Designing a minibinder against ribosomal protein eS24

The binder covered a patch of small ribosomal subunit protein eS24, from unclassified Candidatus Bathyarchaeota, where a loop between two strands lay beside a helical stretch. Both the loop and the helical stretch offered hydrophobic side chains, bordered by charged ones.

Target sequence: MELKHVTYRYNPLLERKEVYFEIDHSDVGSTPKRAEVRKLLAEHFGVEVGKVIVRKIETTTGTMVTRGEAHIYDSVEMAMFVEPDYILKRNQVITEEGEKAEEASEG

Starting binder, 68 residues: DIEVFFDILGEFADTAGTATRKFVRAMRRLGDPRSPAGRRERRLFRRIMRGLFARLRAYIREFLRSQQ

All structures and binding effects here came from computation rather than measurement. Two binder helices met the patch, which included target Leu13 and Leu14 in the loop and Met78, Phe81 and Val82 in the helical stretch. Each mutant was made from the running best, initially the starting design, and compared with it.

1. Ile8→Asn changed a residue in the binder's first helix that rested against target Leu13. Applied to the running best, it was predicted to disfavor binding and was dropped. The mutant could not be placed reliably, but a polar amide probably made a poor partner for leucine.

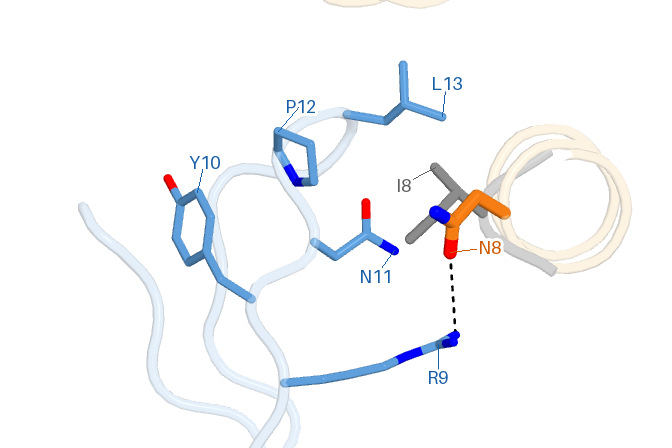
Binder Ile8→Asn near target Arg9, Asn11 and Leu13, with the old side chain gray, the new one orange and target residues blue. The close-ups each come from a single predicted structure, whose polar contacts are dashed; the text follows the consensus of the predictions, so the two can differ.

2. Glu11→Phe replaced a first-helix glutamate that formed a salt bridge with target Arg16, close to the like charge of target Glu18. Predicted binding was greatly weakened, so glutamate stayed. No dependable binding geometry emerged; losing the salt bridge plausibly outweighed any relief from repulsion.

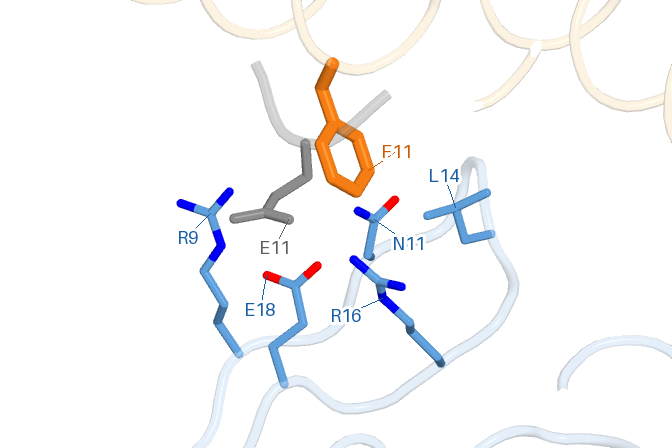
Binder Glu11→Phe with target Arg16 and Glu18.

3. Lys22→Ile altered a first-helix lysine that hydrogen-bonded to the target backbone at Met80 and Glu83, leaned on Glu83 and paired with Asp85. The modelled interaction lost much strength against the running best, and lysine was retained. The new contacts were uncertain, but isoleucine's side chain could supply neither charge nor hydrogen bonds, a likely cause.

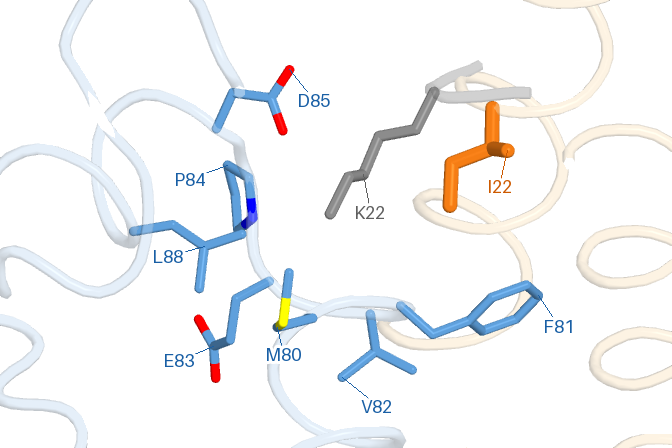
Binder Lys22→Ile, overlaid on the earlier design's pose, with target Met80, Glu83 and Asp85.

4. Leu44→His changed a second-helix residue that only grazed target Glu77 and Phe81. Given this mutation, the binder was expected to bind far better, and it became the running best. Histidine hydrogen-bonded to target Glu77, suggesting that a polar partner suited this acidic edge better than a hydrocarbon.

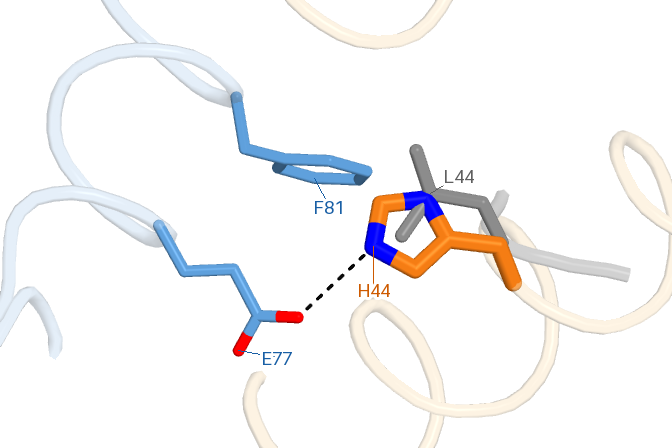
Binder Leu44→His with target Glu77 and Phe81.

5. Ile48→Phe enlarged a second-helix residue nestled against target Glu77, Met78 and Phe81. The mutation was computed to disfavor binding and was set aside. Phenylalanine kept those neighbors, and binder Glu11 gained polar contacts with target Arg9 and Asn11, but binder His44 lost its hydrogen bond. The bulky ring may have disturbed that nearby pairing.

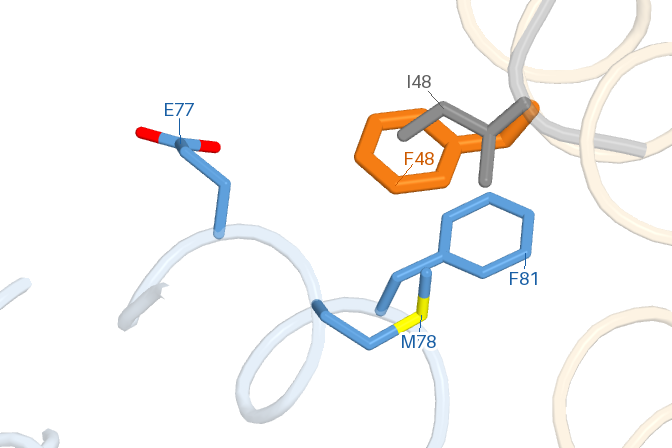
Binder Ile48→Phe with target Glu77, Met78 and Phe81.

6. Arg25→His replaced a first-helix arginine that just brushed target Asp85. Predicted binding was essentially unchanged, and the running best stood. Histidine made no lasting target contact, so the original touch had probably contributed little.

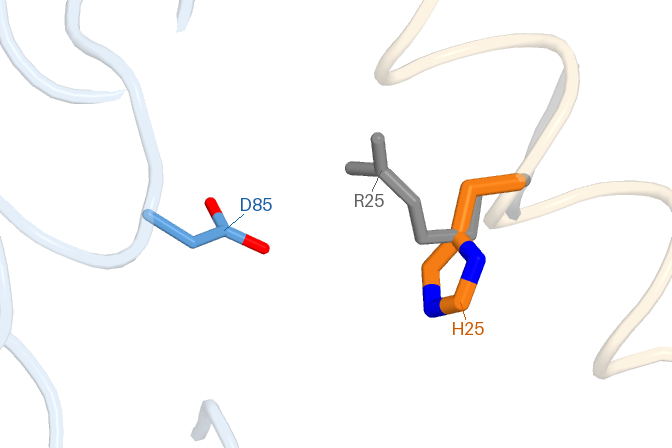
Binder Arg25→His with target Asp85.

7. Leu52→Arg introduced a charge where the second helix met target Met78. The modelled interaction lost a great deal of strength, and the mutant was discarded. Arginine lay against target Phe81 instead, while binder Glu11 gained polar contacts with target Arg9 and Asn11. These apparently could not repay the cost of placing a charge among hydrophobic residues.

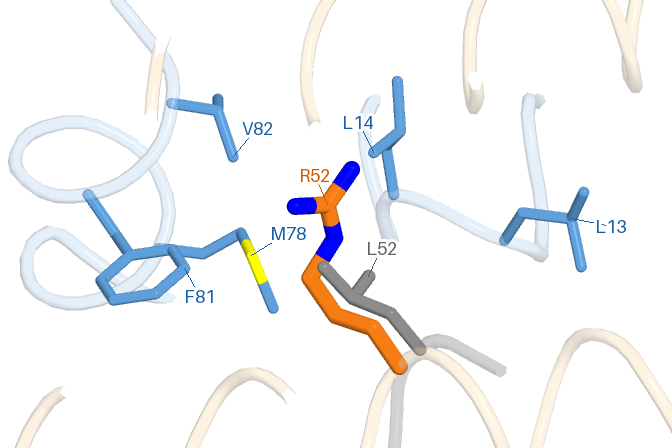
Binder Leu52→Arg with target Met78, Phe81 and Val82.

8. Arg57→Pro changed a second-helix position with no persistent target contact. With this mutation, the binder was expected to bind worse, so arginine stayed. Proline also remained clear of the target, although binder Leu56 now touched target Leu13. Lacking a backbone amide hydrogen, proline may have distorted the helix that carried the contacting residues.

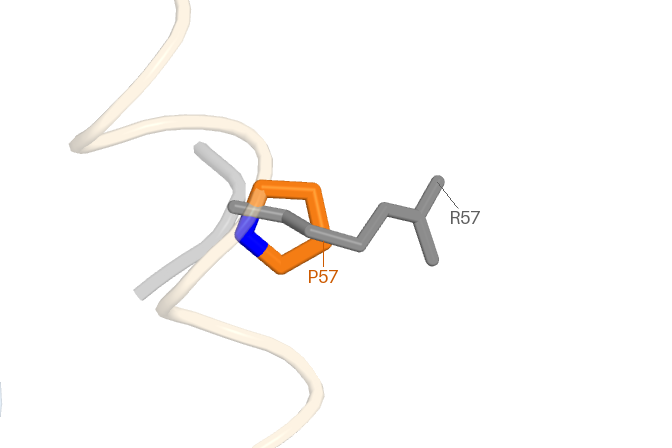
Binder Arg57→Pro, with no target residue near enough to draw.

9. Phe12→Val shrank a first-helix side chain that sat against target Leu13. Applied to the running best, it strongly disfavored predicted binding and was dropped. Valine touched target Leu13 and Leu14, while binder Leu52 exchanged target Met78 for Leu13. The smaller side chain probably filled the space poorly and let the surrounding packing shift.

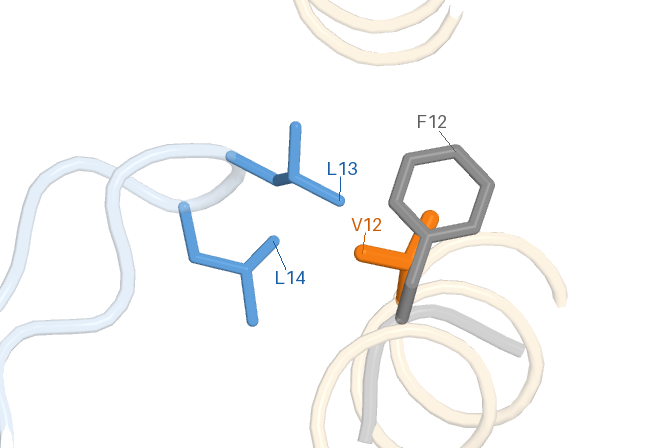
Binder Phe12→Val with target Leu13 and Leu14.

10. Tyr59→Ala removed a second-helix ring that covered target Pro12 and Leu13. Computed binding was much weaker, and tyrosine was retained. No trustworthy pose resulted, but alanine was presumably too short to cover that part of the loop.

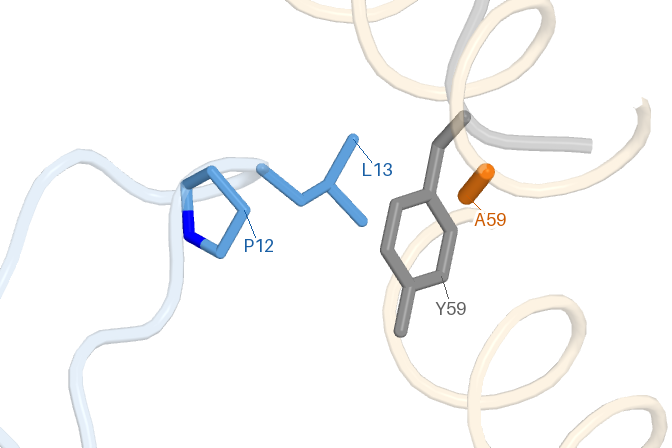
Binder Tyr59→Ala with target Pro12 and Leu13.

11. Leu52→Met exchanged the leucine touching target Met78 for a longer, unbranched side chain. The modelled interaction gained strength, and the mutation joined His44 in the running best. Methionine reached both target Met78 and Phe81, while binder Lys22 gained a hydrogen bond to the target's Phe81 backbone and contact with Glu83. Unlike arginine, methionine offered reach without charge, which likely suited this hydrophobic surface.

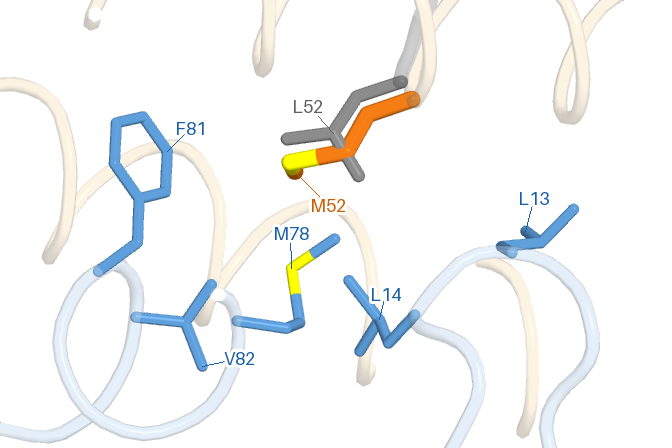
Binder Leu52→Met with target Met78, Phe81 and Val82.

12. Phe45→Tyr added a hydroxyl to a second-helix ring resting on target Phe81. Given this mutation, the binder was expected to bind about as well as before, and phenylalanine stayed. Tyrosine kept the same contact, suggesting that either ring would serve.

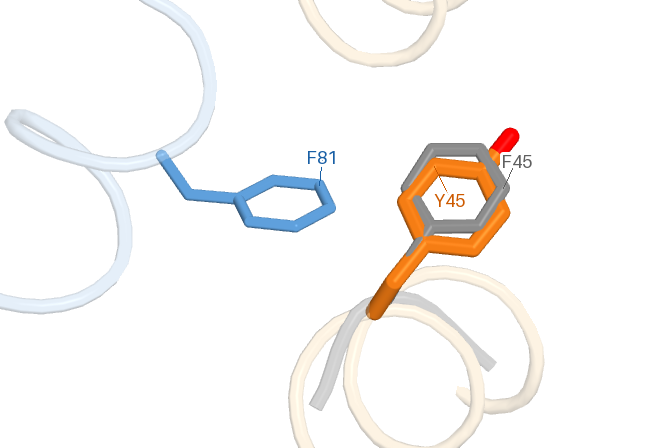
Binder Phe45→Tyr with target Phe81.

13. Thr15→Ala trimmed a first-helix residue lying against target Leu14 and Val82. The mutation was predicted to favor binding and was carried forward. Alanine kept both contacts, and binder Glu11, His44 and Met52 gained packing against target Glu18, Phe81 and Val82, respectively, although binder Lys22 lost its recently gained contacts. A small, nonpolar, helix-favoring residue may have let the surfaces settle together.

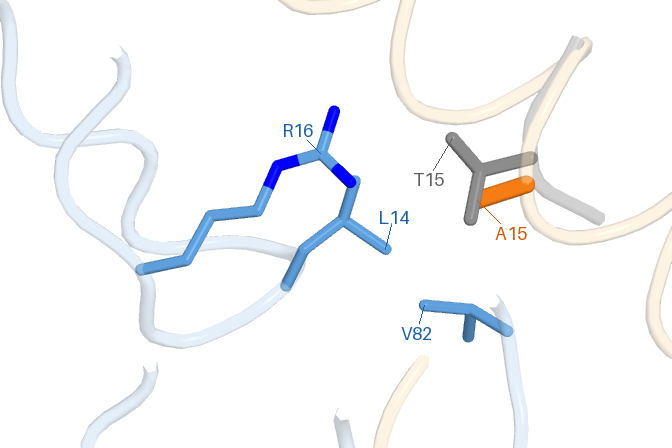
Binder Thr15→Ala with target Leu14, Arg16 and Val82.

14. Val4→Glu put an acid at a first-helix position that scarcely reached target Arg9. Predicted binding was about level with the running best, which kept valine. Glutamate lay against that arginine without forming a salt bridge, perhaps explaining why the opposite charges brought no clear gain.

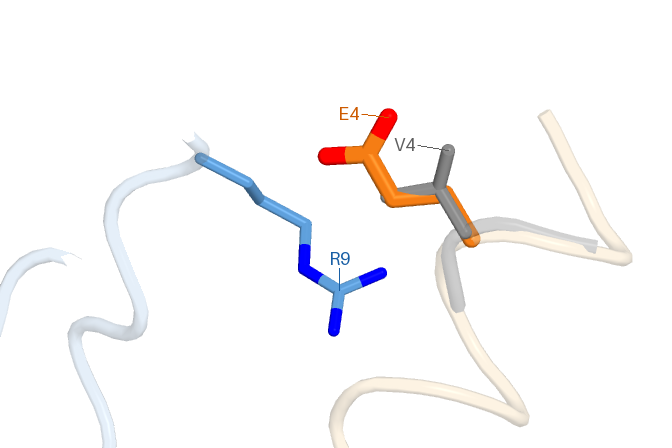
Binder Val4→Glu with target Arg9.

15. Phe12→Asp swapped the ring beside target Leu13 for a short, charged side chain. The computed interaction lost much of its strength, and the mutant was rejected. Its placement was unresolved, but together with the valine result, the loss suggested a need for hydrophobic bulk here.

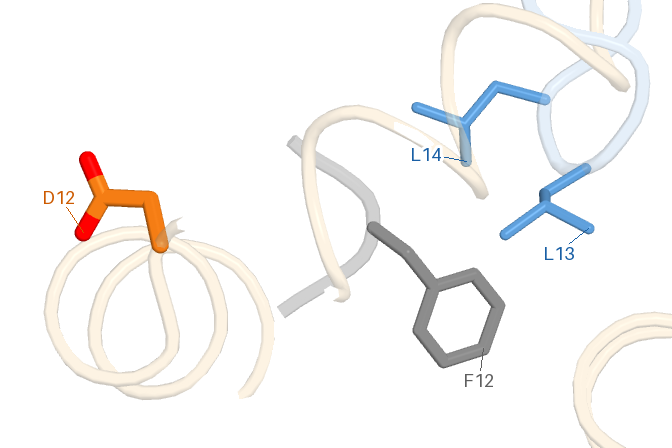
Binder Phe12→Asp, overlaid on the earlier design's pose, with target Leu13 and Leu14.

16. Asp7→Asn neutralized a first-helix residue that formed a salt bridge with target Arg9. With this mutation, the binder was expected to bind much the same, and aspartate stayed. Asparagine only skimmed the arginine, so the bridge seemed dispensable, as salt bridges exposed to water often are.

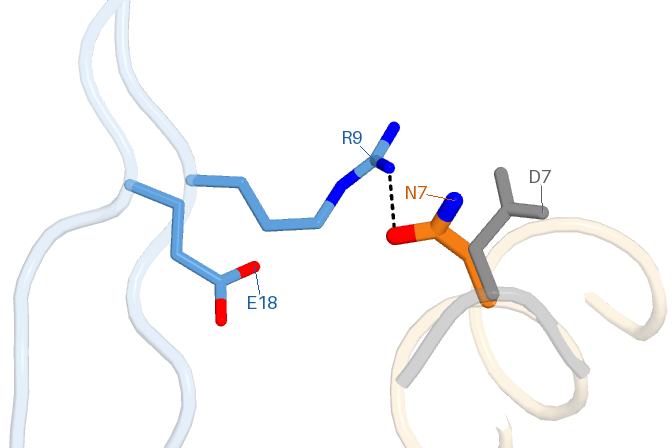
Binder Asp7→Asn with target Arg9 and Glu18.

17. Arg47→His replaced a second-helix arginine that formed a salt bridge with target Glu77. The mutation was roughly neutral for predicted binding and was not adopted. Histidine held no stable target contact, and binder His44 lost its packing against target Phe81. The contacts did not explain why these losses cost so little.

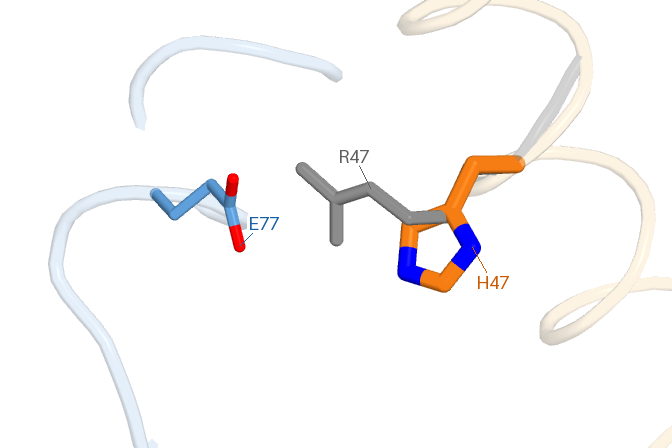
Binder Arg47→His with target Glu77.

The best design overall combined Leu44→His, Leu52→Met and Thr15→Ala. It was predicted to bind far better than the starting design, and its interface was modelled with confidence.

Final binder: DIEVFFDILGEFADAAGTATRKFVRAMRRLGDPRSPAGRRERRHFRRIMRGMFARLRAYIREFLRSQQ

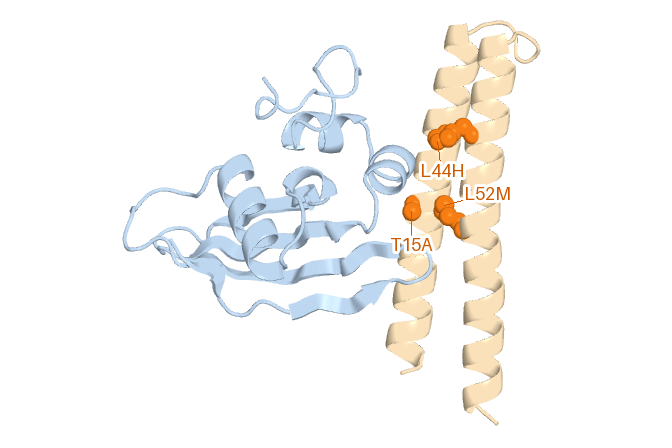
The whole final complex, with the target pale blue, the binder pale orange and side chains that differ from the start as orange spheres.

Against this target, the predictions favored hydrophobic cover for both the loop and the helical stretch. Binder Ile8, Phe12 and Tyr59 gathered around target Leu13, where the smaller or more polar replacements all fared worse. Around target Met78, Phe81 and Val82, fit seemed to matter more than bulk: the preferred binder residues were isoleucine over phenylalanine at 48, flexible methionine at 52 and small alanine at 15, with either phenylalanine or tyrosine at 45.

At the polar border, the predictions favored binder Glu11 opposite target Arg16, binder Lys22 against the target's backbone and Asp85, and a hydrogen-bonding histidine at binder position 44 beside target Glu77. Binder positions 4, 7, 25 and 47 tolerated the substitutions tried, even where a salt bridge was lost. The predictions argued against hydrophobic replacements for binder Glu11 or Lys22, charge at positions 12 or 52, and proline within the second helix, even away from the interface.